The target is hydroxymyristoyl-ACP dehydratase from Treponema sp., an enzyme of fatty acid synthesis. Its site is mostly a face of β-strands, where hydrophobic patches sit among charged and polar side chains.

Target sequence: MKTHSIDNEIVVDRSNASVTLELFIGKESDFFDGHFPQFKLIPAVGQFELISRFSKKYFGVSRSVFSIKRMKFSSPILPDSKLLMKLEHDSIKNLISFKMWSSSDEARVYSSGTFQAVKSDE

The binder is an antibody Fv, with its heavy chain (HC) and light chain (LC) each numbered sequentially. Residues without a chain label belong to the target.

Starting Fv: VH: EVQLVESGGDLVKPGGSLKLSCAASRFTFSDYSMSWVRQTPDKRLEWVATILIGGGTTYYPDSVKGRFTISRDNAKNTLYLQMSSLRSEDTAMYYCARNEDFYPDYWGQGTSVTVSS VL: DVVMTQTPLSLPVSLGDQASISCRSSQSVDNGGSFKYLHWYLQKPGQSPKVLMYKNSNRASGVSDRFSGSGSGTDFTLKISRVEAEDLGVYFCSQVHGVRATFGAGTKLELK

The two are predicted to dock like this:
């Protein structure tokens, strides 16, 4: 197993159905390793990869392949950004809801949305 | 049950400073984000500060930003509010609150701050 | 800032009455998710506020099933099926957006 810089998240609030994480996405993060660095930002696809990773880690769920998703990706995340991610698991409706925003500027929202969740495969 | 006991409220003059304390017990203090909420004489409630788990991230409304500083000492199970440049509109009962999913789920008894000439 | 508007501000009742308190937010409290981040507090005379309902319809520990919360979008209601003397006090609705809580002005539930 690997330790990645984005796996050094800090839990800054939680309940039985939600978790809020503080993340620092450094420019040397493993997230950027597989990409040529001409574009030093985290676009919508990368933001969803983060959301998916932590949904699996904290709630053991993944996005359903056949789900209709309601997701908005409002701005890219720049390298060396400190951000908050809130994840919310409705285990009755099988939904993950998420929001990511700048820790220093609450008005800077990177993404928000909801997707249908299923238990992750073993 | 969760216990929160505020202290340090006083009568101060405008422009003065005051430090409030909140002693927390009967829960694992370091596992929770914490807030201060005030109740003004007209009985309205206003959130005034939040400090997250770990103590590194704090939030304030514009009405107090730059004048108030929330801090915590997890070794002493104590929450603090340092207030400076106090104004008459800061007169209120100040409550220490524990957060669950960022909403106050337990409140202390409050400590009274009066800012008057 | 999210503005919370409560009506009525004063609600005279007789014991045994059903009571209903409205709360309207200036924006949706679901933050795009399935949970409604709307909470209710009761402040009894001489006491600090105590959480009564959280996330709209969930009763806090020890709260009677005479209390129910409902609503969606921006419009929410707290109902008390049979008012008892211990229910008298000021009810506040609240929302949390991110870490920022805002509160309604309160509804005083009092005997006629």
């Amino acid at each position: 197993m690997k330790t990645h810089s984005i796996d050094n998240e800090i839990v800054v609030d939680r309940s039985n159905a939600s978790v809020t994480l503080e993340l620092f996405i450094g420019k040397e993060s493993d997230f950027f390793d597989g990409h040529f660095p001409q574009f030093k930002l985290i676009p919508a696809v990368g933001q969803f990869e983060l959301i998916s990773r932590f949904s699996k880690k904290y709630f053991g769920v993944s996005r359903s392949v056949f789900s209709i998703k309601r997701m908005k990706f409002s701005s890219p995340i720049l390298p060396d950004s400190k951000l908050l991610m809130k994840l919310e698991h409705d285990s009755i409706k099988n939904l993950i809801s998420f929001k990511m925003w700048s820790s220093s500027d609450e008005a800077r929202v990177y993404s928000s949305g909801t997707f249908q969740a299923v238990k992750s495969d073993e | 049950e969760v216990q929160l006991v505020e202290s340090g409220g006083d009568l101060v003059k405008p422009g003065g400073s005051l430090k409030l304390s909140c002693a927390a017990s009967r829960f694992t203090f370091s596992d929770y984000s914490m807030s201060w909420v005030r109740q003004t004489p007209d009985k309205r409630l206003e959130w005034v500060a939040t400090i997250l788990i770990g103590g590194g991230t704090t939030y304030y409304p514009d009405s107090v930003k730059g004048r108030f500083t929330i801090s915590r000492d997890n070794a002493k199970n104590t929450l603090y509010l340092q207030m400076s440049s106090l104004r008459s509109e800061d007169t209120a009962m100040y409550y220490c609150a524990r957060n669950e999913d960022f909403y106050p789920d337990y409140w202390g008894q409050g400590t009274s701050v009066t800012v008057s000439s | 800032d999210v503005v919370m508007t409560q009506t009525p501000l004063s609600l005279p009742v007789s014991l045994g009455d059903q009571a209903s308190i409205s709360c309207r937010s200036s924006q949706s409290v679901d933050n795009g998710g399935s949970f409604k981040y709307l909470h209710w507090y009761l402040q009894k005379p001489g006491q600090s506020p105590k959480v009564l309902m959280y996330k709209n319809s969930n009763r806090a520990s020890g709260v009677s099933d005479r209390f129910s919360g409902s609503g969606s979008g921006t419009d929410f209601t707290l109902k008390i099926s049979r008012v008892e003397a211990e229910d008298l006090g000021v009810y506040f609705c609240s929302q949390v957006h991110g870490v920022r809580a805002t509160f309604g002005a309160g509804t005083k539930l009092e005997l006629k």

Initially, the HC loops cover V12, D13, T20 and L84, while the LC loops reach E88, D90, K99, E106 and T114. Every structure here, and every gain, loss or tie, is computed rather than measured.

## Step 1: LC 33 and 35

The mutations are G to Y at LC position 33 and F to K at LC position 35. The glycine grazes E88, S97 and T114, while the phenylalanine rests against A17, E88, H89 and D90.

Predicted binding is impaired, and no reliable pose emerges. Trading a well-packed ring for a flexible charge may be the cost, but neither mutation is tested alone.

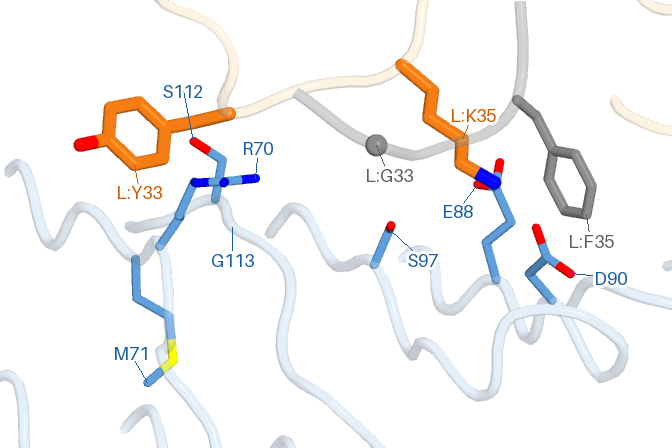
LC G33Y and F35K overlaid on the earlier pose near R70, E88, D90 and S97, with old side chains gray, new ones orange and target residues blue. In every panel, a dashed line is a polar contact in that particular model; the description keeps to bonds found in a majority of the models.

## Step 2: HC 100 and LC 96

Here the mutations are E to S at HC position 100, which lies against S15, and V to S at LC position 96, which has no lasting target contact.

Predicted binding improves, and both enter the running best. HC S100 only brushes S15, LC S96 stays off the target, and LC V99 gains packing on E106. Removing a negative charge in the neighborhood of D13 might help, though the contacts explain little.

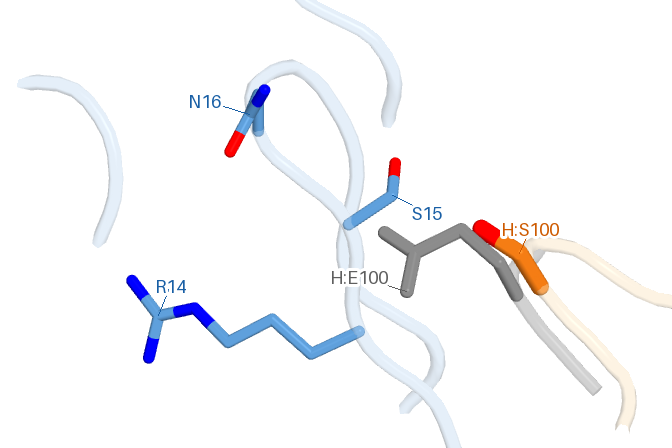
HC E100S beside R14, S15 and N16.

## Step 3: LC 31 and 33

This step pairs N to P at LC position 31 with G to W at LC position 33. The asparagine skims F98, K99 and G113, and the glycine skims S97 and T114.

The pair is predicted to be binding-neutral and is not kept. The tryptophan spreads over K86, E88 and S97 through K99, while the proline makes no stable contact. Losses elsewhere, including the LC S34 hydrogen bond to D90, may cancel the added packing.

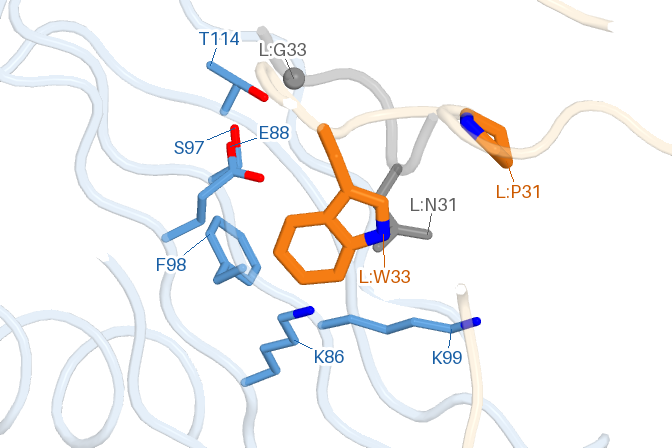
LC N31P and G33W near K86, E88, S97 and K99.

## Step 4: HC 102 and LC 32

Next come F to L at HC position 102 and G to I at LC position 32. The phenylalanine packs against T20 and hydrogen-bonds to D13 through its backbone; the glycine's backbone bonds to T114.

The modelled effect is unfavorable. The leucine keeps the D13 bond but loses T20, and the isoleucine only grazes the area around R70 and G113. The pose moves, and HC I53 loses its backbone bond to V12. Both aliphatic side chains may fit this surface poorly.

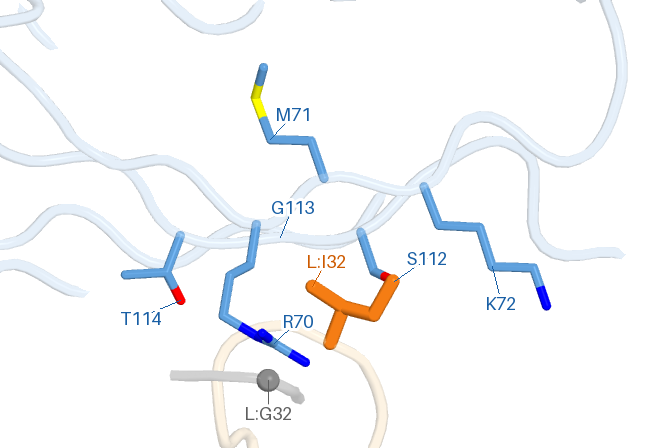
LC G32I near R70, K72, G113 and T114.

## Step 5: LC 33 and 37

The mutations are G to K at LC position 33, lightly touching S97 and T114, and Y to S at LC position 37. The tyrosine hydrogen-bonds to K86 and E88 and also packs against E88.

Incorporating these is expected to reduce affinity, and the pose becomes uncertain. Serine is probably too short to reach the charged pair, although the lysine could share the blame.

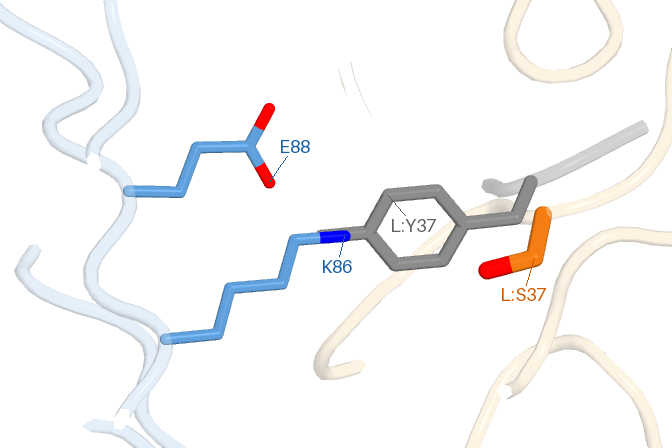
LC Y37S with K86 and E88.

## Step 6: HC 101 and LC 100

This step makes D to S at HC position 101 and R to D at LC position 100. The aspartate forms a salt bridge with K86 and hydrogen bonds with S18 and D13, despite sharing D13's charge. The arginine forms a salt bridge with E106.

Predicted binding is severely impaired, with no dependable pose. The likely reason is that two salt bridges go at once, and a negative charge lands near E106.

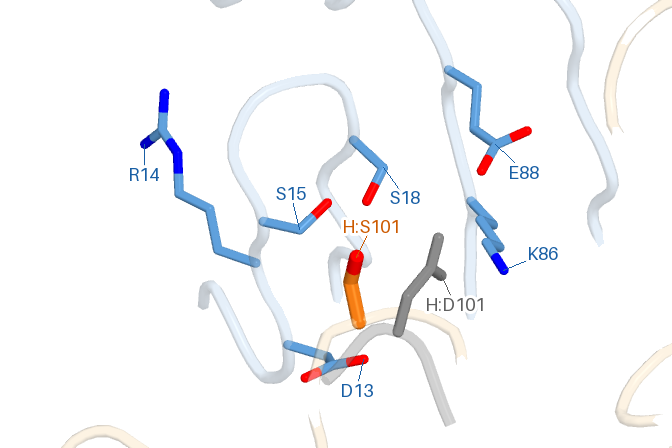
HC D101S overlaid on the earlier pose near D13, S18, K86 and E88.

## Step 7: HC 56 and LC 37

Here we have G to A at HC position 56, which just reaches K82, and Y to L at LC position 37, the partner of K86 and E88.

Predicted binding declines. The alanine has no persistent contact, the leucine only brushes K86, and HC D101 loses its bond to S18. Like serine, leucine cannot place a hydroxyl where tyrosine does, which suggests that both reach and polarity matter.

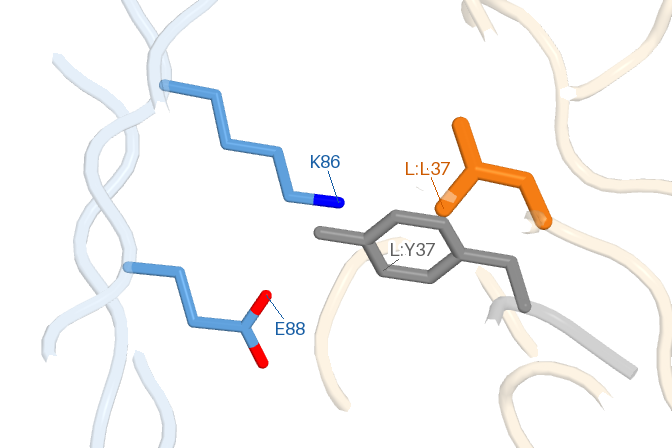
LC Y37L with K86 and E88.

## Step 8: HC 59 and LC 33

The mutations are Y to L at HC position 59, which lies against L84 and E106, and G to A at LC position 33, at the edge of S97 and T114.

The pair is a predicted loss for binding and yields no trustworthy pose. Since LC 33 accepts tryptophan in step 3, the lost tyrosine ring is the likelier cause, though this is not isolated.

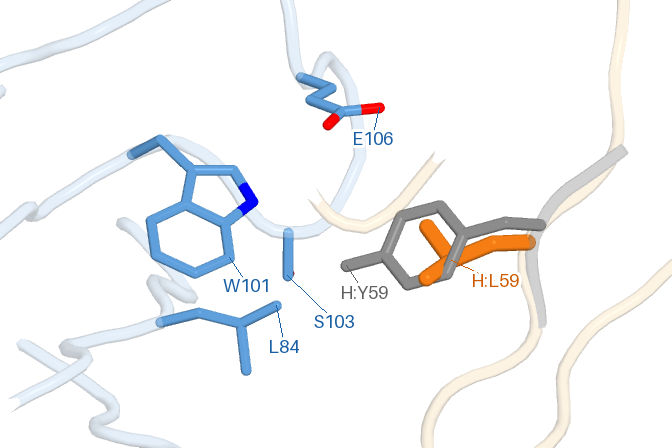
HC Y59L near L84, W101, S103 and E106.

## Step 9: LC 31 and 97

This step combines N to D at LC position 31, which skims F98, K99 and G113, with H to P at LC position 97, which currently holds no steady contact.

The computed effect is strongly unfavorable, and the pose is unresolved. Such light contacts don't explain it. Proline may distort CDR-L3, or the new charge may be poorly accommodated.

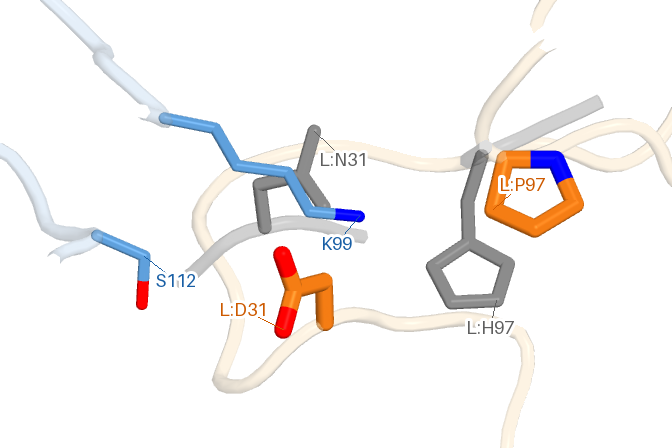
LC N31D and H97P near K99 and S112.

## Step 10: HC 52 and LC 32

Next are L to F at HC position 52, which packs against V12 and L84, and G to F at LC position 32, whose backbone bonds to T114.

Incorporating them is predicted to boost affinity greatly, and both are carried forward. HC F52 covers the same hydrophobic patch. LC F32 rests on R70 and G113, with a backbone bond to R70. HC F102 gains W101, and LC N31 now bonds to S97 and the G113 backbone, though a few other contacts lapse.

A flat ring may lie over the glycine more easily than the branched isoleucine of step 4. The two phenylalanines arrive together, however, so neither gets sole credit.

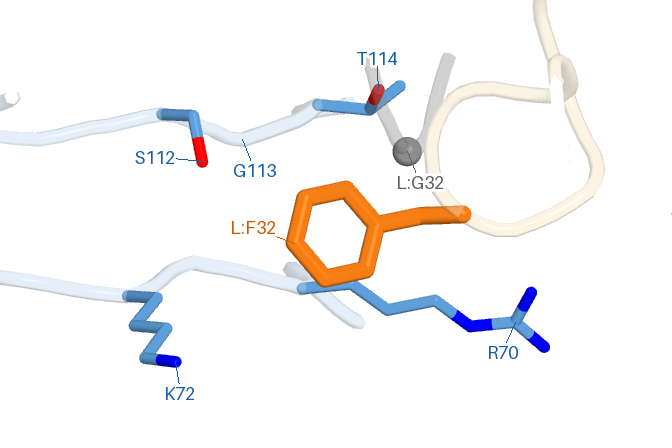
LC G32F near R70, S112, G113 and T114.

## Step 11: LC 31 and 34

The mutations are N to E at LC position 31, now bonded to S97 and G113, and S to G at LC position 34, which packs against T114.

Modelled binding is heavily impaired. Neither new residue holds a contact, the pose shifts, and LC F32 slides from R70 and G113 to K86 and E88. Glutamate lacks asparagine's side-chain hydrogen-bond donor and glycine adds flexibility, so either could unseat the loop.

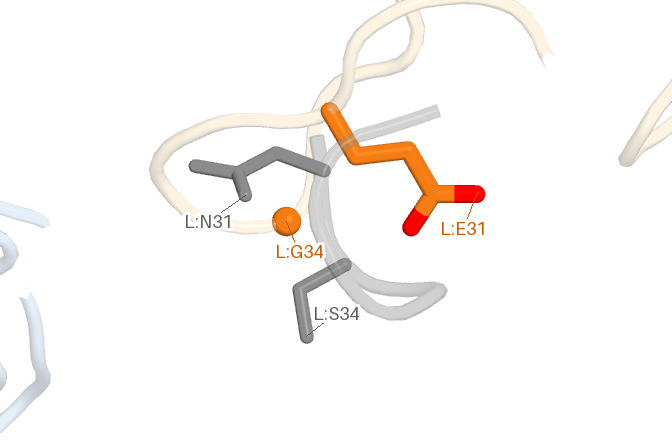
LC N31E and S34G, with the old binder overlaid on the new pose and no target residue close enough to draw.

## Step 12: HC 57 and LC 98

Here the mutations are T to S at HC position 57, which hydrogen-bonds to E22, and G to Q at LC position 98, which grazes K99 and E106.

Predicted binding improves, and both join the running best. The serine keeps the E22 bond. The glutamine packs against K99, W101 and E106 and bonds to the E106 backbone, while HC Y59 trades E106 for S103. A long polar side chain filling vacant space is a plausible explanation, though the serine may contribute.

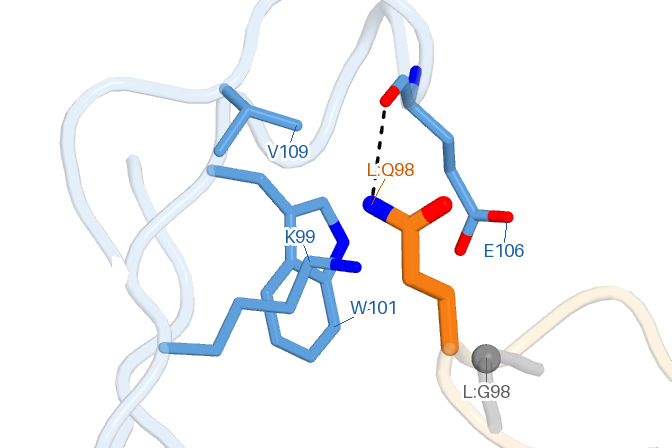
LC G98Q among K99, W101, E106 and V109.

## Step 13: LC 33 and 34

This step makes G to D at LC position 33, now clear of the target, and S to D at LC position 34, which brushes L95 and T114.

The pair is computed to be binding-neutral, so the running best stands. LC D33 finds no partner, but LC D34 forms a salt bridge with R70, packs against L95 and bonds to T114. Contacts lost by HC S33 and HC Y59 may offset this.

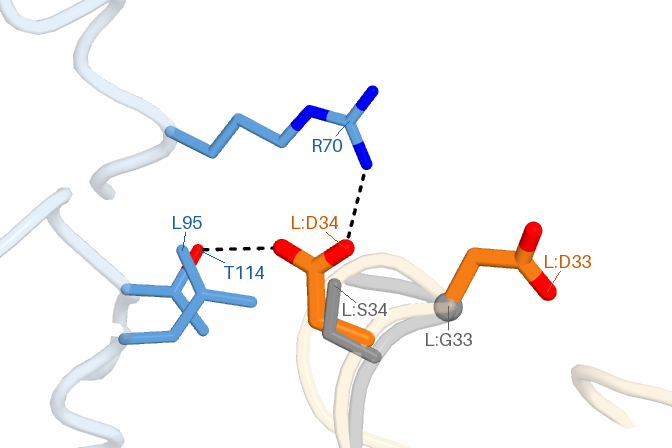
LC G33D and S34D near R70, L95 and T114.

## Step 14: HC 100 and LC 34

The mutations are S to L at HC position 100, lightly touching S15, and S to D at LC position 34, beside L95 and T114.

No real effect on binding is predicted, and neither is kept. The leucine packs against S15, and the aspartate again pairs with R70. HC D101 gains bonds to S15 and S18 but loses its K86 salt bridge, so the changes may simply balance.

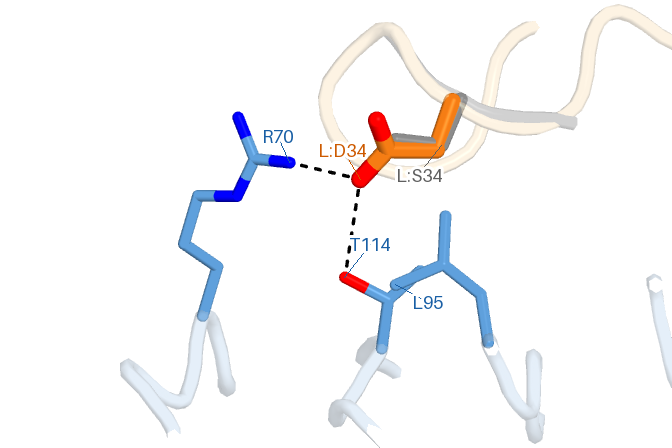
LC S34D with R70, L95 and T114.

## What the predictions favor

The best design comes from step 12. It has a confident modelled interface and is predicted to bind far better than the start. It carries HC F52, S57 and S100, with LC F32, S96 and Q98.

Final Fv: VH: EVQLVESGGDLVKPGGSLKLSCAASRFTFSDYSMSWVRQTPDKRLEWVATIFIGGGSTYYPDSVKGRFTISRDNAKNTLYLQMSSLRSEDTAMYYCARNSDFYPDYWGQGTSVTVSS VL: DVVMTQTPLSLPVSLGDQASISCRSSQSVDNFGSFKYLHWYLQKPGQSPKVLMYKNSNRASGVSDRFSGSGSGTDFTLKISRVEAEDLGVYFCSQSHQVRATFGAGTKLELK

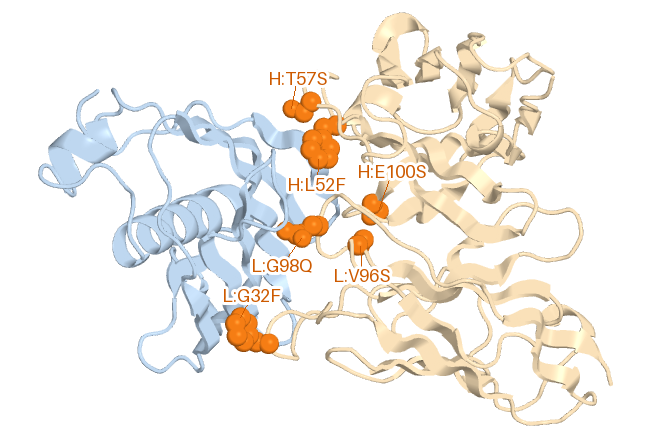
The final complex, target pale blue and binder pale orange, with side chains that differ from the start as orange spheres.

Every step changes two residues, so single-position preferences are inferences. The predictions favor aromatic rings across this sheet: HC F52 on V12 and L84, HC Y59 on L84, HC F102 on T20 and W101, LC F32 on R70 and G113, and LC F35 around E88 and L95.

Between the rings, they favor well-matched polar groups: HC D101 for K86, a hydroxyl at HC 57 for E22, LC Y37 for E88, LC N31 for S97 and G113, and LC Q98 and R100 beside E106. HC I53 also pairs its backbone with V12.

The things to avoid are replacing those rings with non-aromatic side chains, acids at LC 31 or LC 100, removing the HC 101 carboxylate, and proline at LC 97. Extra contacts alone are not enough: neither variant with tryptophan at LC 33 nor those with aspartate at LC 34 show a predicted gain.